A leucine partway along a helix, with acidic residues farther down the same helix, marked the binding site on the target, a Roadblock/LC7 domain-containing protein from Nonomuraea. All structures and binding outcomes were computed, not measured.

Target sequence: MDNLKQGALGIDLMISELVDADPGITHAAVISTDGRPLATTLHLAPGRAELLASYACELLKLAWGAATGFNAGSAHQVMIEMGGGVLITQTINDHLGLAVLADPECDLGNVAWHITHVANEVRQTVTPDVQKALHATRFR

Starting 89-residue minibinder: MDVKVTAKEVQLGGETYTAEKLKSKSNRRKLFALLRKAGVSPSEVANFVKMKDGEVYIDEEAIRKHAKSEESAEDIIQIIILFIKLFLN

Predicted starting complex, target first:
């Protein structure tokens, strides 16, 4: 379907611009809340994309559970600082998240700002049709 | 107009862009900046690309209506060609 590739292109470009704008960000993906990568940046191998989406999904689920359990509204962002990098996952909507890999010495303030900006732009761009197209085109 | 994906290099703002240069984040950042300067955000690029029967077309008429000048329209077209090469083929 013509809309499948067209819908995904805009999202691919938005996350590519994110990675390119921040020197500390190495890779990014839009992921589904069922654990699948729906859009990924250049040079992220499919196996790594699957791994990123799987962990990002579980982190978001934990964050949502914590927010609910503490009556704290909605969860927006989860961050894991690791010896070799930082994984940041940002909620886009009930069905989507933005997962970002960053260097261990990144400027976290800059990274957080760029991630929030792009997640909001993706949320405003994604219609039900675009979201369906992402699921249909990318995996399974 | 059909997608023209045969060019090995593109001239934008006095800079030459090739597939090799686009391996660099710095060069891709310049390209995104030029796109935004021409009045097109990354999310809007999809509005200027048509997909029919597995073929990719650039909606040149929509770009020219969007652009403030012929030079701006040409720049947008060239930038979109490069992004199509990177992401769709």
């Amino acid at each position: 379907m013509d809309n499948l590739k067209q819908g995904a292109l805009g999202i691919d470009l938005m996350i590519s611009e994110l990675v390119d704008a921040d020197p500390g960000i190495t890779h990014a993906a839009v992921i589904s809340t069922d654990g699948r990568p729906l859009a990924t940046t250049l040079h992220l191998a499919p196996g790594r994309a699957e791994l990123l989406a799987s962990y990002a999904c579980e982190l978001l689920k934990l964050a949502w559970g914590a927010a609910t359990g503490f009556n704290a509204g909605s969860a927006h962002q989860v961050m894991i600082e690791m010896g070799g990098g930082v994984l940041i996952t940002q909620t886009i909507n009930d069905h989507l998240g933005l997962a970002v890999l960053a260097d261990p010495e990144c400027d976290l303030g800059n990274v957080a700002w760029h991630i929030t900006h792009v997640a909001n732009e993706v949320r405003q761009t994604v219609t039900p049709d675009v979201q369906k197209a992402l699921h249909a085109t990318r995996f399974r | 107009m059909d997608v023209k994906v045969t060019a090995k290099e593109v001239q934008l703002g006095g800079e030459t862009y090739t597939a090799e240069k686009l391996k660099s984040k710095s060069n891709r950042r310049k390209l995104f900046a030029l796109l935004r300067k021409a009045g097109v955000s990354p999310s809007e690029v999809a509005n200027f690309v048509k997909m029919k029967d597995g073929e990719v077309y650039i909606d040149e008429e929509a770009i020219r209506k969007h652009a403030k000048s012929e030079e701006s329209a040409e720049d947008i077209i060239q930038i979109i060609i490069l992004f199509i090469k990177l992401f769709l083929n």

That leucine, target L13, was surrounded by binder F32, P42, V45, F83 and F87. Substitutions below always refer to the binder.

## Mutant 1

The R28N/D53L variant was predicted to bind far less strongly than the starting design, and no reliable complex emerged. R28, in helix 2, had formed a salt bridge with target D20, which neutral asparagine cannot do. Loop residue D53 had only grazed the target, but changed too.

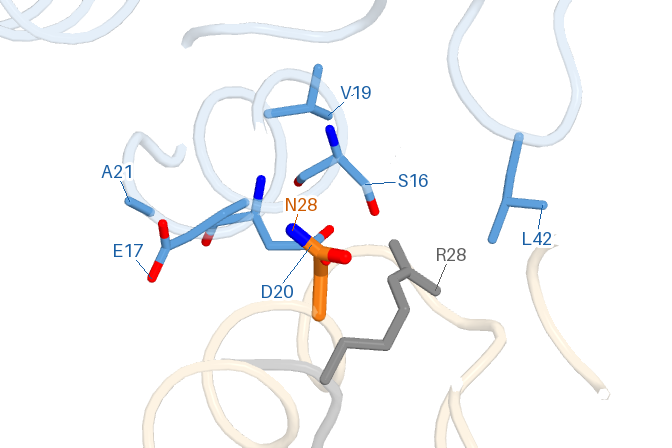
R28N overlaid on the earlier pose near target D20 and L42, with the old side chain gray, the new orange and target residues blue. Dashes in these pictures mark polar contacts in a single prediction; only those that persist from model to model count as bonds in the text.

## Mutant 2

Carrying R36K and S43A, the binder was impaired in predicted binding. R36's salt bridge with target E17 disappeared, perhaps because lysine is shorter. In helix 3, A43 still touched target M14 and added T125.

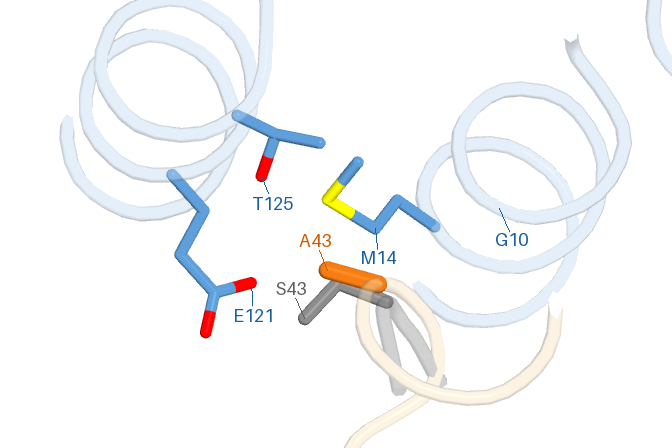
S43A with target M14 and T125.

## Mutant 3

F83Y amounted to a large predicted downgrade, leaving the placement uncertain. F83, in helix 5, had rested against target L13, a nonpolar setting that probably accommodates a hydroxyl poorly.

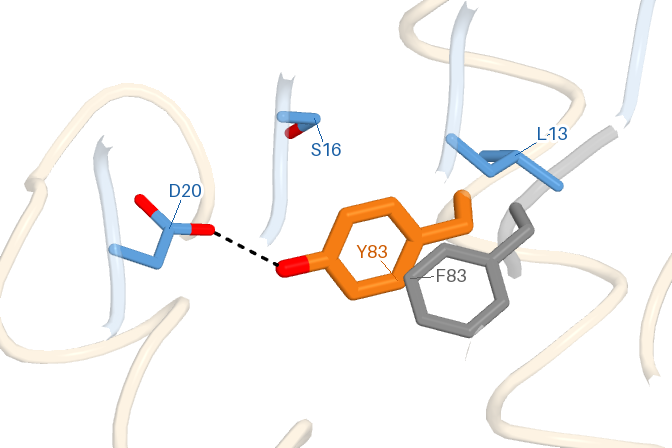
F83Y with target L13, S16 and D20.

## Mutant 4

The R28Y/L88I variant was predicted to bind far more weakly, without a dependable pose. Tyrosine removed the charge facing target D20, while isoleucine reshaped a side chain touching target L9. Either could have been responsible.

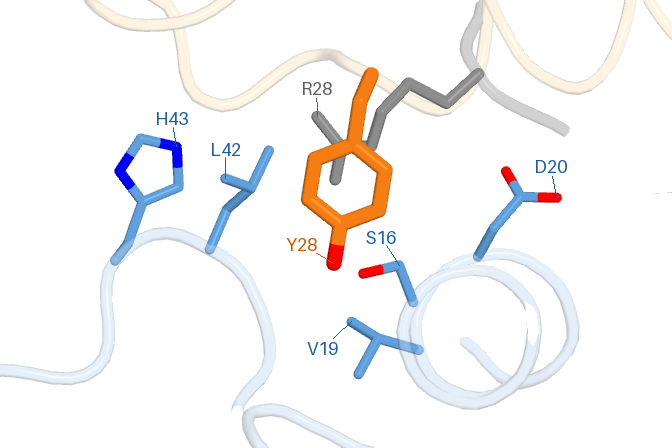
R28Y with target D20, L42 and H43.

## Mutant 5

With A46S and M51V, predicted binding was essentially unchanged. S46 hydrogen-bonded to the backbone of target Q6 and G10, while V51, in strand 3, exchanged target K5 for M1. These added contacts brought no evident gain.

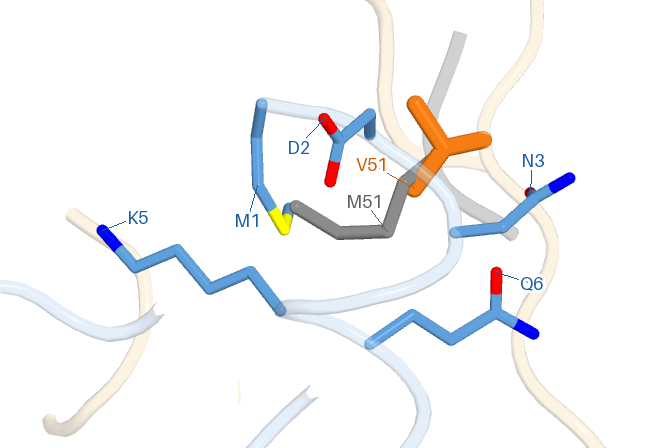
M51V with target M1, D2, K5 and Q6.

## Mutant 6

F83L was a neutral substitution for predicted binding. Leucine still contacted target L13, suggesting that this position needed a nonpolar side chain but not necessarily a ring.

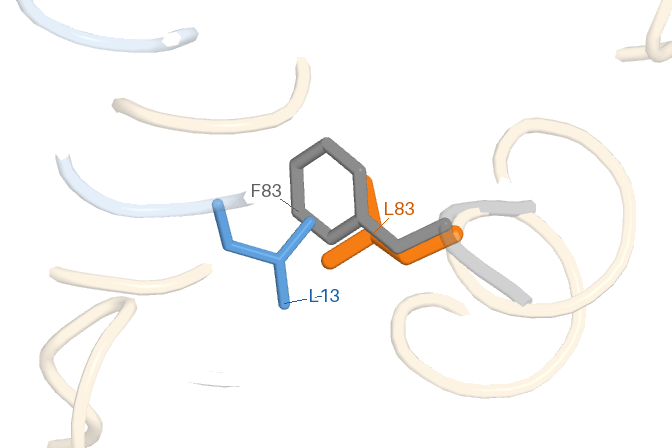
F83L with target L13.

## Mutant 7

The R29K/A46M variant was predicted to bind less strongly than the starting design. K29 stayed against target D20, whereas M46 left target Q6 for G10 and T125. Methionine's bulk may have fitted poorly, although it was not tested alone.

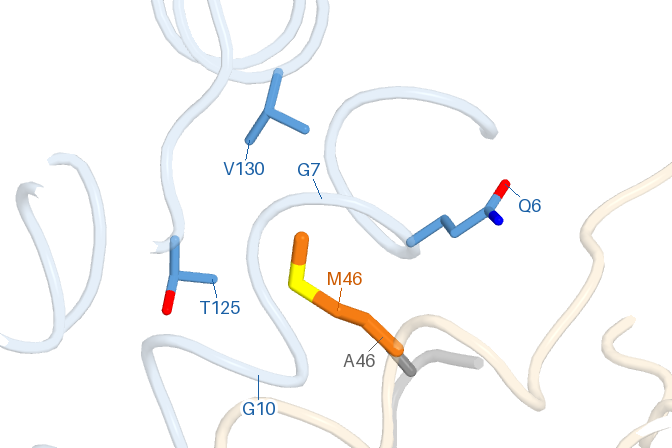
A46M with target Q6, G10 and T125.

## Mutant 8

Carrying V56N, the binder was improved in predicted binding and became the best design so far. Neither side chain at this strand 4 position contacted the target steadily, so the effect was presumably indirect. Elsewhere, the backbone of binder K23 bonded to target H43 and binder F87 reached target L9, while two hydrogen bonds to target Q6 were lost.

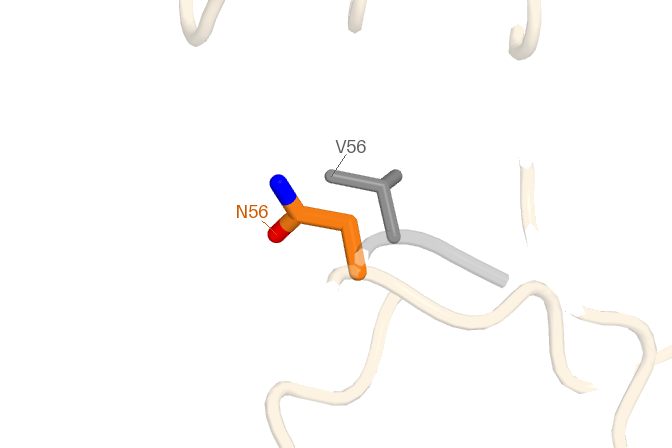
V56N, with no target residue close enough to draw.

## Mutant 9

P42L with N47L represented a large predicted downgrade, and no convincing complex formed. P42, in helix 3, had nestled against target L13, M14 and E17, while N47 had no lasting contact. Losing proline's compact, rigid ring may have disturbed that fit.

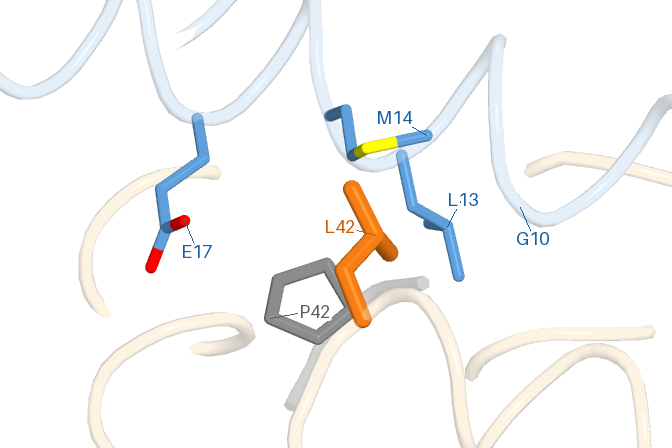
P42L overlaid on the earlier pose near target L13, M14 and E17.

## Mutant 10

The S43A/I84A variant was predicted to bind more strongly than the best design so far, and replaced it. Nonpolar A43 retained target M14, position 84 lost a marginal contact with target L9, and binder R28 gained a hydrogen bond to target S16. Neither substitution was isolated, but S43A's presence here pointed to R36K as the liability in mutant 2.

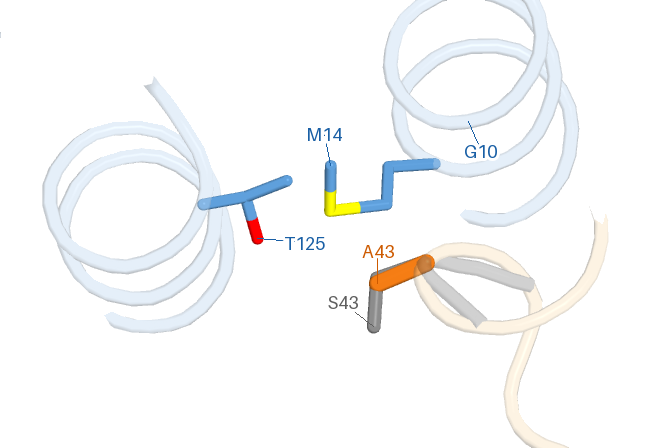
S43A with target G10, M14 and T125.

## Mutant 11

With Q78N and I80T, predicted binding stayed about the same, and neither was kept. Both helix 5 positions lacked steady target contacts before and after, consistent with their tolerance.

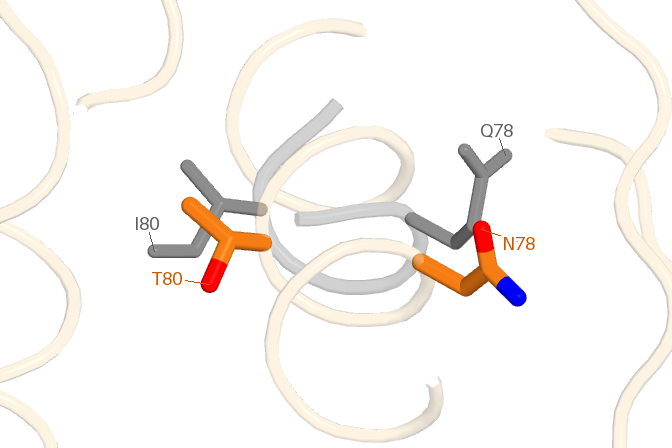
Q78N and I80T, with no target residue close enough to draw.

## Mutant 12

R29F with L88M was a large downgrade to predicted binding. F29 lay against target D20 and A21 but lost arginine's hydrogen bond to the D20 backbone, and M88 kept target L9 but not K5. Trading a cation for a hydrocarbon ring beside an aspartate plausibly contributed.

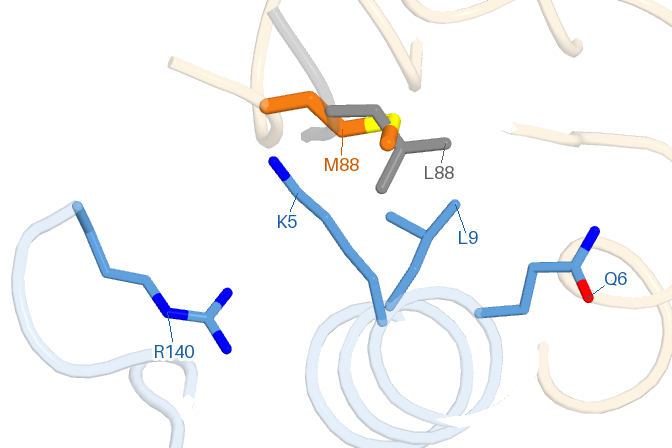
L88M with target K5, Q6 and L9.

## Mutant 13

The R36I variant was predicted to bind far less strongly, and could not be placed reliably. Isoleucine cannot form arginine's salt bridge with target E17, so this single substitution supported the importance of that pairing.

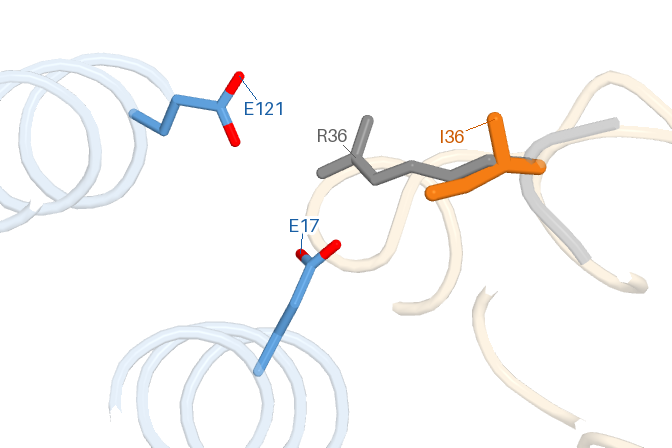
R36I with target E17 and E121.

## Mutant 14

Carrying K23L and M51E, the binder was improved in predicted binding and became the best design so far. L23, in helix 1, preserved the backbone hydrogen bond to target H43 and added packing against it. E51 retained target N3 and Q6 but left D2. The extra packing may have helped, though the two effects were not separated.

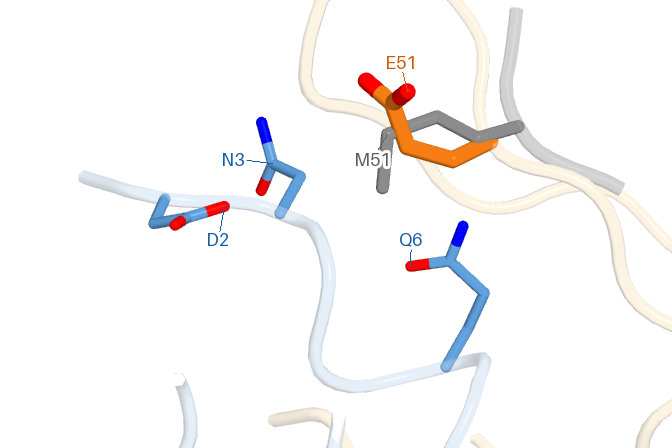
M51E with target D2, N3 and Q6.

## Mutant 15

P42N with K50V amounted to a large predicted downgrade, with no trustworthy pose. K50 had made no steady contact, so suspicion fell on replacing proline beside target L13 and M14 with a polar residue.

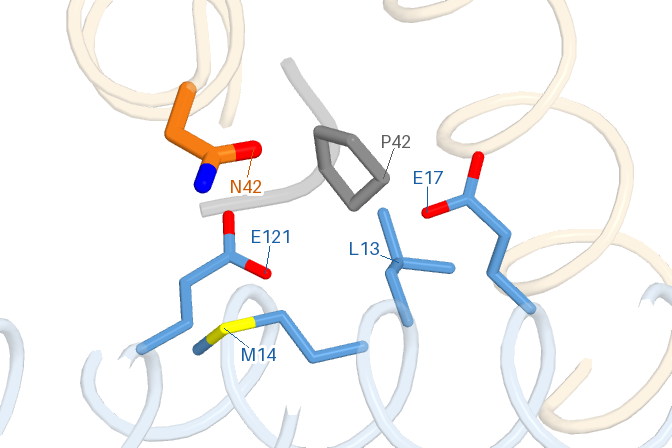
P42N overlaid on the earlier pose near target L13, M14 and E17.

## Mutant 16

The N27A/N47S variant was predicted to bind far more weakly. Neither asparagine had touched the target consistently, and S47 gained a backbone hydrogen bond to target Q6. Binder A43 and V45 lost target M14 and L9, respectively, but the contacts did not explain so large a decline.

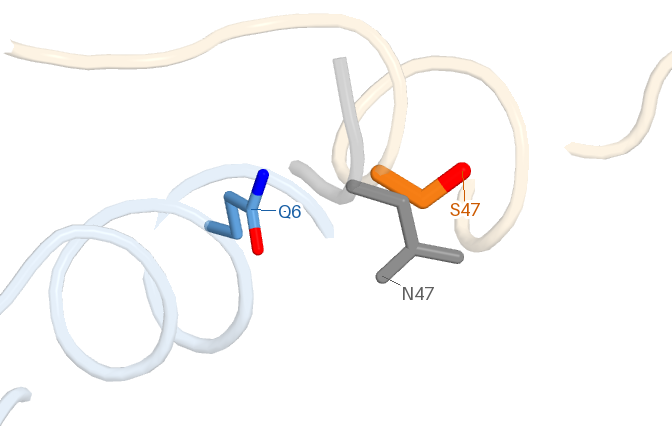
N47S with target Q6.

## Mutant 17

With F32M and E51S, predicted binding improved, giving a new best design so far in a shifted pose. F32 had covered target L13, S16 and E17, whereas M32 touched only E17. Binder S51 and V49 formed backbone-to-backbone hydrogen bonds with target K5 and G7, respectively. This strand-like pairing may have outweighed the lost packing, though neither substitution could be credited alone.

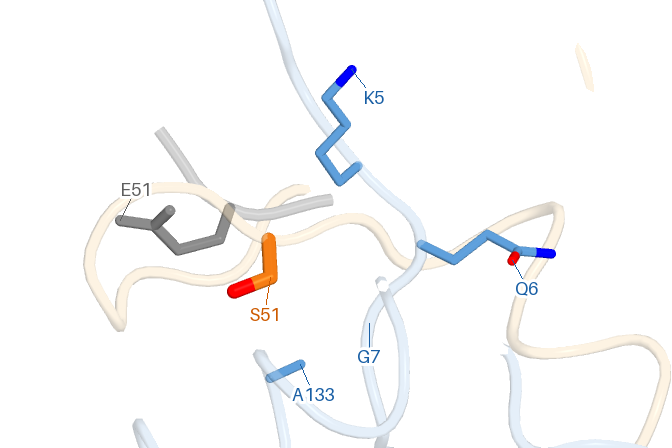
E51S with target K5, Q6 and G7, the old binder overlaid on the new pose.

## Mutant 18

P42N with L88M was a downgrade to predicted binding. N42 kept target L13 and M14 and hydrogen-bonded to E17, while M88 kept target L9. Binder R29 lost its contact with target D20. Proline's rigidity or leucine's shape may have mattered more than the added bond.

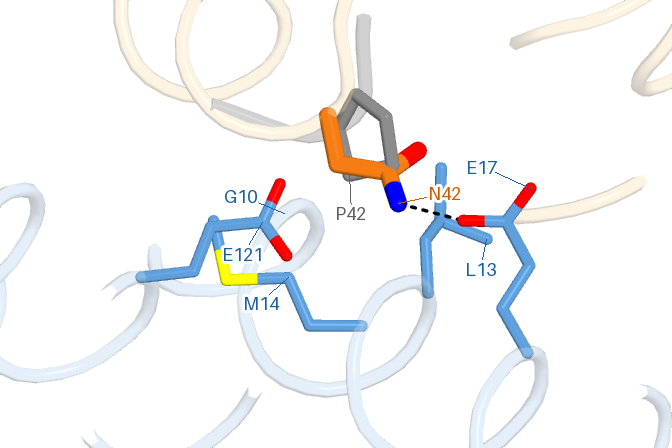
P42N with target L13, M14 and E17.

## What the predictions favored

Mutant 17 was the best overall, with a confidently modelled interface and far better predicted binding than the start. It carried K23L, F32M, S43A, M51S, V56N and I84A.

Final sequence: MDVKVTAKEVQLGGETYTAEKLLSKSNRRKLMALLRKAGVSPAEVANFVKSKDGENYIDEEAIRKHAKSEESAEDIIQIIILFAKLFLN

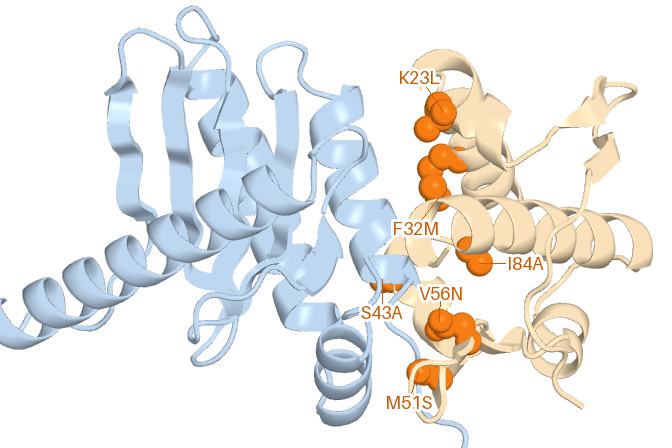
The final complex, with the target pale blue, the binder pale orange and side chains differing from the start as orange spheres.

The predictions favored a nonpolar center on target L9, L13 and M14, supplied by binder P42, V45, F83, F87 and L88, with binder L23 and L86 against target L42. Position 83 accepted phenylalanine or leucine. Beside this center, binder arginines 28 and 36 paired with target D20 and E17, respectively, and R29 lay against D20. At the target's N-terminal loop, the best design used backbone pairing through binder V49 and S51, with a small residue at 46.

The clearest changes to avoid were tyrosine at binder position 83 and isoleucine at 36. Every mutant replacing binder R28, R29, P42 or L88 also scored worse, although each carried a second substitution. Added hydrogen bonds alone did not ensure better predicted binding.